# Mutations in a minibinder against 6-carboxy-5,6,7,8-tetrahydropterin synthase

The target was 6-carboxy-5,6,7,8-tetrahydropterin synthase from a Deltaproteobacteria bacterium.

Target sequence: MFTVYKERIFSAAHQVLEPDGTLEPVHGHNWRLKVHVSARGLDQRAMVIDFHHLDRVMTEVLSPFEGRLLNDVPPFHDTSPTAENVARHLFETIARRIDDDRVRVRRVELWETEDACAIFERPPSGIES

Starting binder sequence: MKYYIVTVEDEELEKILEKAKEFLGGDPEVEVIPVHETKKMRLDLYRLTKGDTIINIWVIFPL

Predicted starting complex, target first:
Amino acid sequence: MFTVYKERIFSAAHQVLEPDGTLEPVHGHNWRLKVHVSARGLDQRAMVIDFHHLDRVMTEVLSPFEGRLLNDVPPFHDTSPTAENVARHLFETIARRIDDDRVRVRRVELWETEDACAIFERPPSGIES
Amino acid sequence: MKYYIVTVEDEELEKILEKAKEFLGGDPEVEVIPVHETKKMRLDLYRLTKGDTIINIWVIFPL
């Protein structure tokens, strides 16, 4: 199985609940998104996916969030924009654009800071959870 | 590209802008993006760009 990835940085603010149930102050982050795409076989160009195509999809998916407060942008006006929820949303949105019979988005890593990352991933084939 | 970030209150903005321009070593391109406003606060993004470096300054203005 082959896996490739691309990274993008986008700048957005968010506001989430603290562990004690109080609302944290608004904070901005330079979010780093890493998208892993897998295939068992290569295409006619010997690729999993064209990196330019993957980059274009990531740009388009991220554009509504760039320079925004995530709490104001669907779906995060209804769902708390935690790193976990943002990572899941980005995974699902990118997978809808990319997934086919050969190619699958396998994993999204979303770095809120240099040392804090939320991961949303598809389990390996044949392992159910 | 190198990305830097700080979140400040409005009273610190002039000081942090001066520090950011000094760090970048000249006159950066400055973009001011209004992000969010309520009756109690305004959030702006100041994006300073020079060369391959971006500094994002998120500014909270209490109202």

Every structure and outcome described here was predicted by computation, and none was measured.

Design 1. With methionine in place of Tyr3, the binder was predicted to hold the target about as firmly as the starting design did. Tyr3, on the binder's first strand, lay against the target's Ile9 and Asn30. Methionine covered the same residues, which suggested that the aromatic ring was dispensable. Residue 3 also gained a backbone hydrogen bond to Asn30, and the binder's Thr7 gained a hydrogen bond to the backbone of target Gly28. These additions brought no clear advantage, and tyrosine stayed.

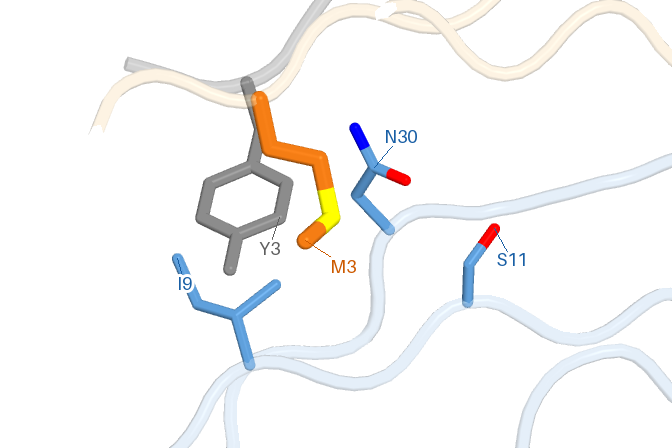
Methionine in place of Tyr3, with the old side chain in gray, the new one in orange and the target's Ile9, Ser11 and Asn30 in blue. In every panel, a dashed line is a polar contact in that particular model; the text follows the consensus of the predictions, so the two can differ.

Design 2. From what the model said, valine in place of His36 likely had little effect on binding. On the binder's second strand, histidine had touched the target's Leu69 and Asp72 and hydrogen-bonded to the aspartate. Valine, having no polar group, kept only the leucine contact. Elsewhere, the binder's first strand lost some of its hold on target Gly28 and Asn30, while its Ile33, Asn56 and Trp58 picked up contacts. The gains and losses may have cancelled, and the mutation was not kept.

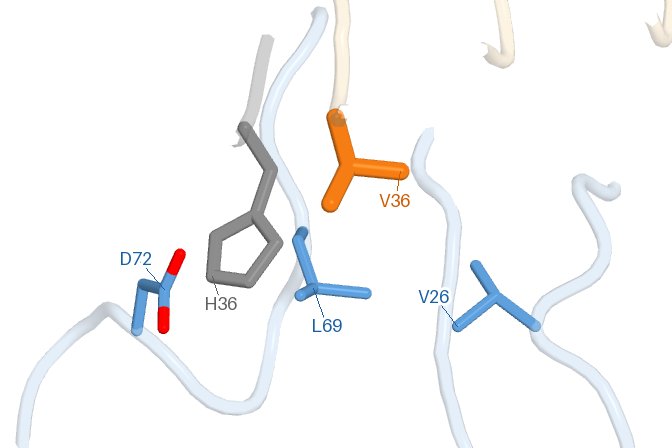
Valine in place of His36, shown with the target's Val26, Leu69 and Asp72.

Design 3. Our model suggested that serine in place of Arg47 hindered recognition of the target. Arg47 reached from the binder's third strand to form a salt bridge with Glu66 in a target loop. With serine, the binder could no longer be placed on the target with confidence. A short, neutral side chain presumably could not replace that charge pair, and the starting design remained the best so far.

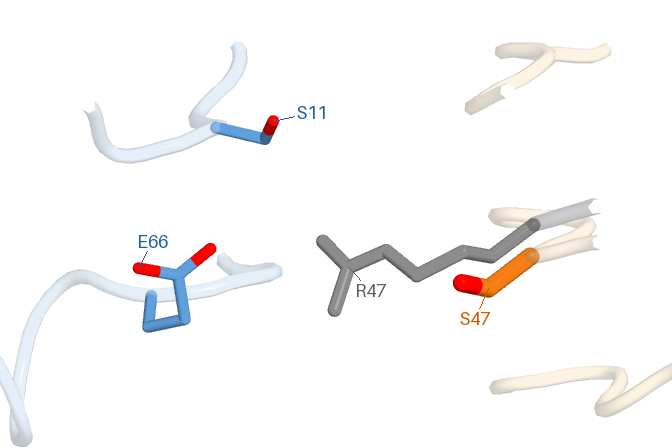
Serine in place of Arg47, shown with the target's Ser11 and Glu66.

Design 4. With glutamate in place of Arg47, the predicted affinity of the binder for the target fell. This mutation put a negative charge where a positive one had paired with target Glu66, and again no reliable complex emerged. Repulsion may have contributed, but neutral serine had also done harm, so loss of the salt bridge was the simpler explanation. Arginine was retained.

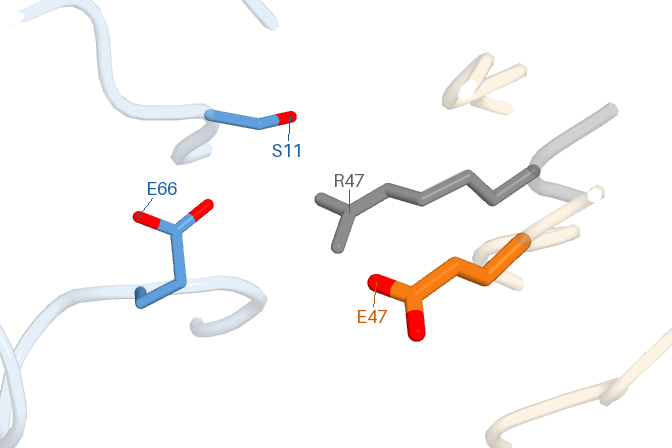
Glutamate in place of Arg47, shown with the target's Ser11 and Glu66.

Design 5. Serine in place of His36 likely made for a tighter binder than the best design so far, according to the prediction. Serine gave up histidine's packing against target Asp72 but kept both the hydrogen bond to it and the contact with Leu69. The binder's Leu43 now reached Leu69 too, and its Thr7 hydrogen-bonded to the backbone of target Gly28. Since valine had brought no gain here, the useful combination seemed to be a smaller side chain that could still donate a hydrogen bond. Ser36 was carried forward.

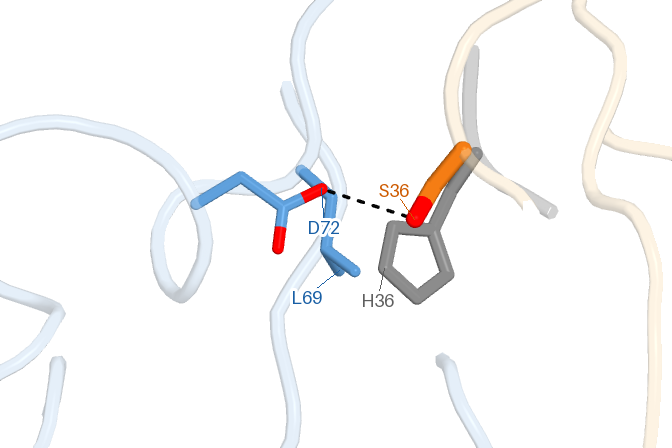
Serine in place of His36, shown with the target's Leu69 and Asp72.

Design 6. The form of the binder with alanine in place of Met41 was predicted to grip the target far less tightly than the Ser36 design. Met41, on the third strand, had only grazed target Val26, yet trimming it left no trustworthy model of the complex. So slight a contact did not explain so large a loss, although the long side chain may have supported its neighbours within the binder. Methionine stayed.

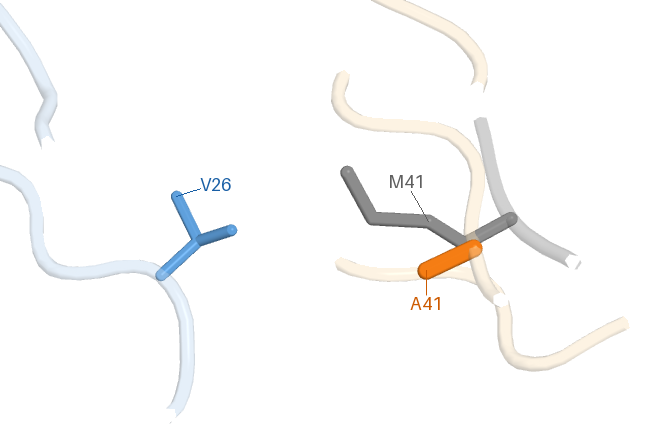
Alanine in place of Met41, shown with the target's Val26.

Design 7. With leucine in place of Val35, the binder held the target much less firmly in the prediction. Val35 sat on the second strand against the target's loop residues Arg68 and Leu69, whereas the leucine variant found no well-defined position. Leucine is also hydrophobic, but it is longer and lacks the beta branching that suits valine to a strand. It may have crowded a close fit, and it was discarded.

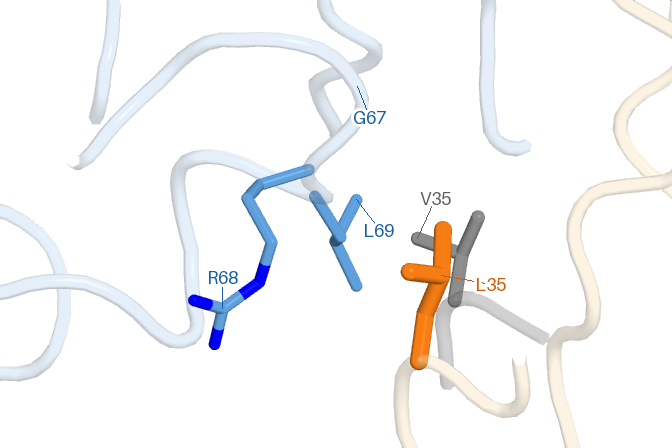
Leucine in place of Val35, shown with the target's Gly67, Arg68 and Leu69.

Design 8. Going by the model, lysine in place of Leu43 likely diminished binding severely. From the third strand, Leu43 had contacted both Val26 and Leu69, linking hydrophobic side chains from two target loops. The arrangement with lysine was too uncertain to read contacts from. A plausible cause was the cost of burying a charged amino group in a greasy patch, and leucine was kept.

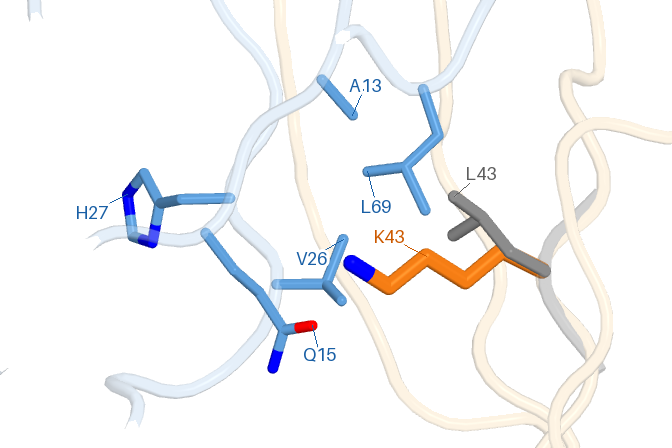
Lysine in place of Leu43, laid onto the earlier design's pose, with the target's Ala13, Gln15, Val26, His27 and Leu69.

Design 9. Our model suggested that leucine in place of Arg47 impaired recognition of the target. The salt bridge to target Glu66 disappeared, and leucine made no lasting contact of its own. The binder's Tyr3 also lost its packing against target Asn30, and Tyr4 its backbone hydrogen bond to the same residue. Small, acidic and hydrophobic replacements had now all fared worse, pointing to a need for a long, positive side chain. Arg47 stayed.

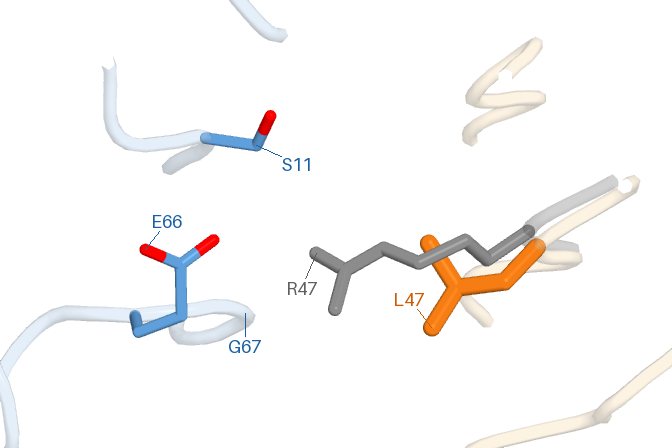
Leucine in place of Arg47, shown with the target's Ser11, Glu66 and Gly67.

Design 10. With alanine in place of Ile16, the computed affinity for the target rose. This position lay in the binder's first helix, and neither side chain made steady contact with the target, so the interface offered no explanation. Alanine favors helices more than isoleucine does and might have helped the binder's own fold, but that was conjecture. Ala16 joined Ser36 in the best design so far.

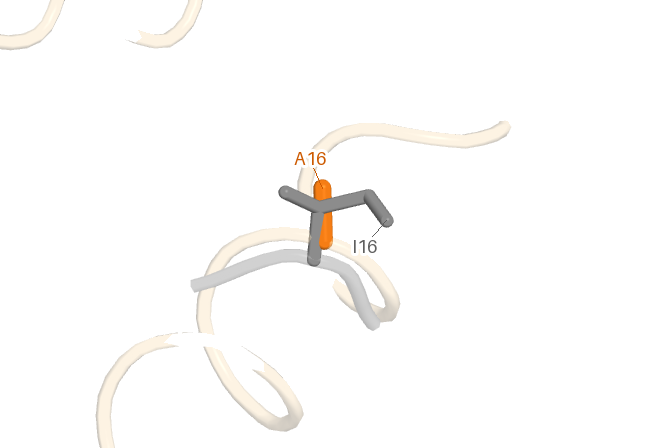
Alanine in place of Ile16, with no target residue near enough to be drawn.

Design 11. Leucine in place of Asn56 was predicted to give a far looser binder than the best design so far. Asn56, on the fourth strand, had hydrogen-bonded to both Ser11 and Asn30 of the target, and without it the model could not settle on a binding arrangement. Leucine is roughly similar in shape, but its side chain can neither donate nor accept a hydrogen bond, so the amide was probably what mattered. Asparagine was retained.

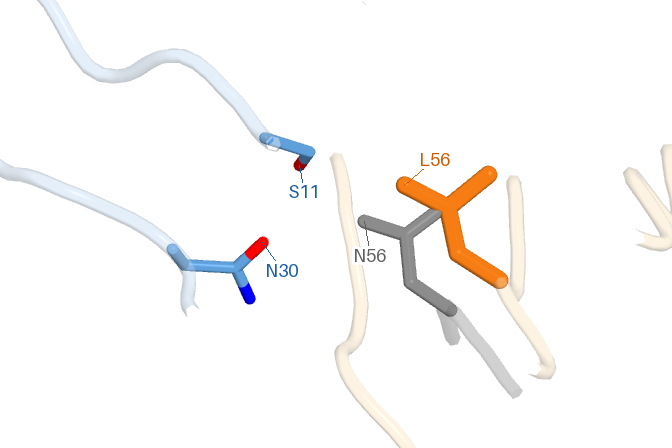
Leucine in place of Asn56, shown with the target's Ser11 and Asn30.

Design 12. The form with arginine in place of Ile33 gripped the target more tightly in the model. Isoleucine, on the second strand, had merely brushed target Gly67. Arginine hydrogen-bonded to the backbone of target Glu66, and the binder's Trp58 gained a contact with target Arg68. Although Glu66 is acidic, the new bond involved its main chain, so arginine's reach and hydrogen-bond donors may have counted as much as its charge. Arg33 was carried forward with Ala16 and Ser36.

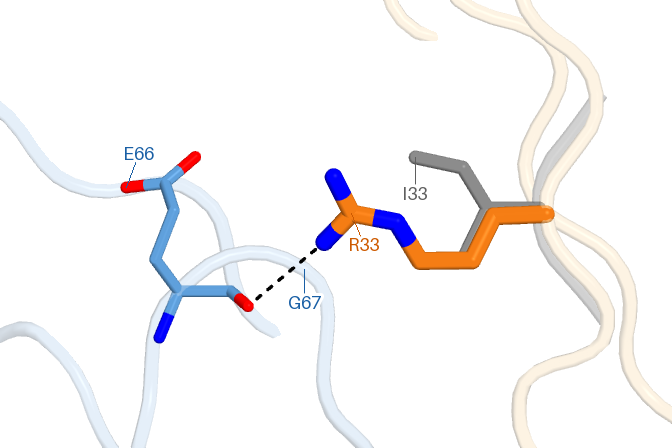
Arginine in place of Ile33, shown with the target's Glu66 and Gly67.

Design 13. With glutamate in place of the new Arg33, the binder was expected to hold the target less firmly. The hydrogen bond to the backbone of target Glu66 was lost, and no persistent contact replaced it. A carboxylate cannot donate a hydrogen bond to a backbone carbonyl, and it may also have been repelled by the Glu66 side chain. Arg33 stayed.

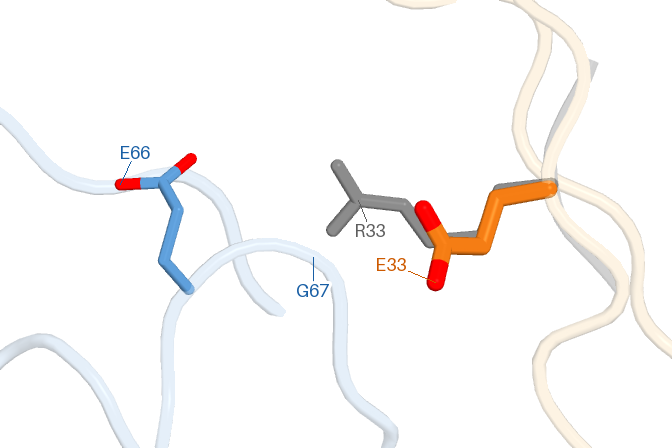
Glutamate in place of Arg33, shown with the target's Glu66 and Gly67.

Design 14. From what the model said, serine in place of Val35 likely weakened binding a great deal. Serine still touched target Arg68 and even added a hydrogen bond to the backbone of Gly67, but it lost valine's contact with Leu69. The polar bond apparently could not make up for the missing hydrophobic packing. Together with the leucine result, this suggested a site sensitive to both shape and polarity, and valine was kept.

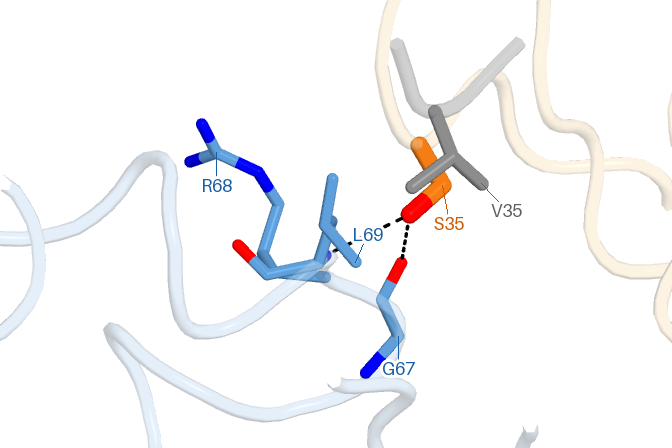
Serine in place of Val35, shown with the target's Gly67, Arg68 and Leu69.

Design 15. Our model suggested that methionine in place of Ile60 greatly hindered recognition of the target. Ile60, on the fourth strand, had made only glancing contact with target Val26, yet the variant yielded no dependable complex. The contacts did not account for this. Exchanging a beta-branched side chain for a flexible one may have unsettled the binder's sheet, and the mutation was dropped.

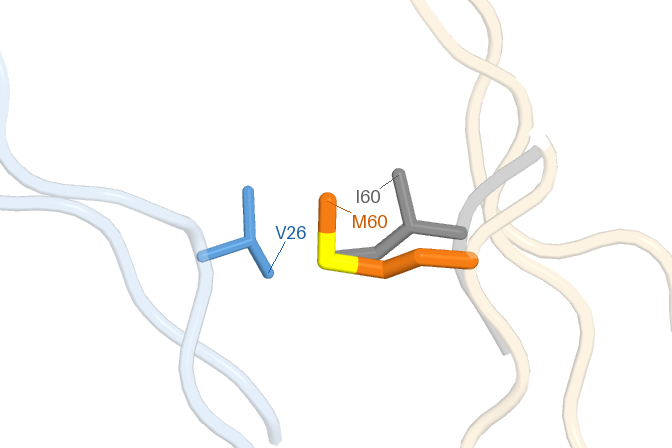
Methionine in place of Ile60, shown with the target's Val26.

Design 16. Valine in place of Ile5 likely made the binder tighter than the best design so far, as modelled. On the first strand, isoleucine had rested against the target's Gly28, His29 and Asn30. Valine, one carbon smaller and still beta-branched, kept Gly28 and His29 but let go of Asn30, while the binder's Met41 came into full contact with target Val26. The smaller side chain may have allowed the sheet to seat more closely. Val5 was kept.

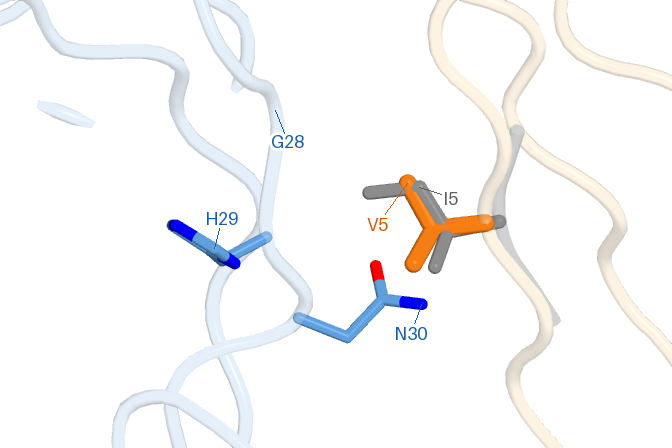
Valine in place of Ile5, shown with the target's Gly28, His29 and Asn30.

The best design overall was design 16, with valine in place of Ile5, alanine in place of Ile16, arginine in place of Ile33 and serine in place of His36. It was predicted to bind far better than the starting design, and its interface was modelled with confidence.

Final binder sequence: MKYYVVTVEDEELEKALEKAKEFLGGDPEVEVRPVSETKKMRLDLYRLTKGDTIINIWVIFPL

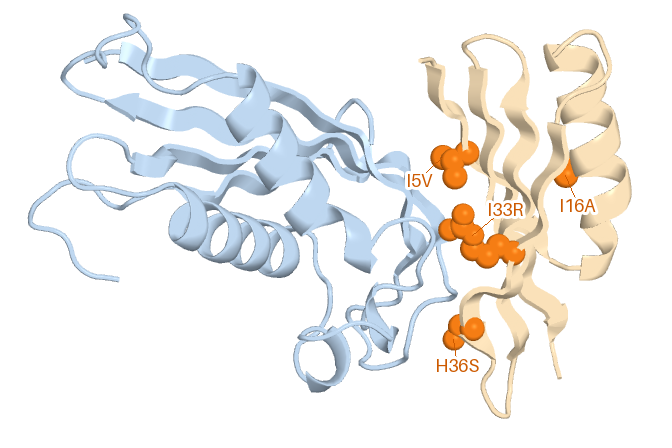
The whole final complex, with the target in pale blue, the binder in pale orange and the side chains that differ from the start as orange spheres.

The predictions favored a binder that laid its strands across the target's strands around Ser11 and Asn30 and over the neighbouring loops. On the binder, the nonpolar contacts called for a compact valine at 35 against target Arg68 and Leu69, and a hydrophobic leucine at 43 spanning target Val26 and Leu69. The polar contacts called for a long positive side chain at 47 for target Glu66, an amide at 56 for target Ser11 and Asn30, and a small hydrogen-bond donor at 36 for target Asp72. The binder's Trp58 covered target Ser11 to Ala13, Gly28, Gly67 and Arg68, while its Tyr4 and Thr7 hydrogen-bonded to target Asn30 and Gly28, respectively, although these binder positions were never varied.

The predictions also preferred valine to isoleucine at binder position 5, preferred alanine at 16 away from the interface, and accepted tyrosine or methionine at 3. They favored arginine at 33, though its hydrogen bond was not among the steady contacts of the final model. They argued against removing the positive charge at 47, placing an acid at 33 or a lysine at 43, making 35 larger or polar, and making 56 nonpolar. They also favored leaving Met41 and Ile60 alone, since the replacement tried at each was costly even though both had scarcely touched the target.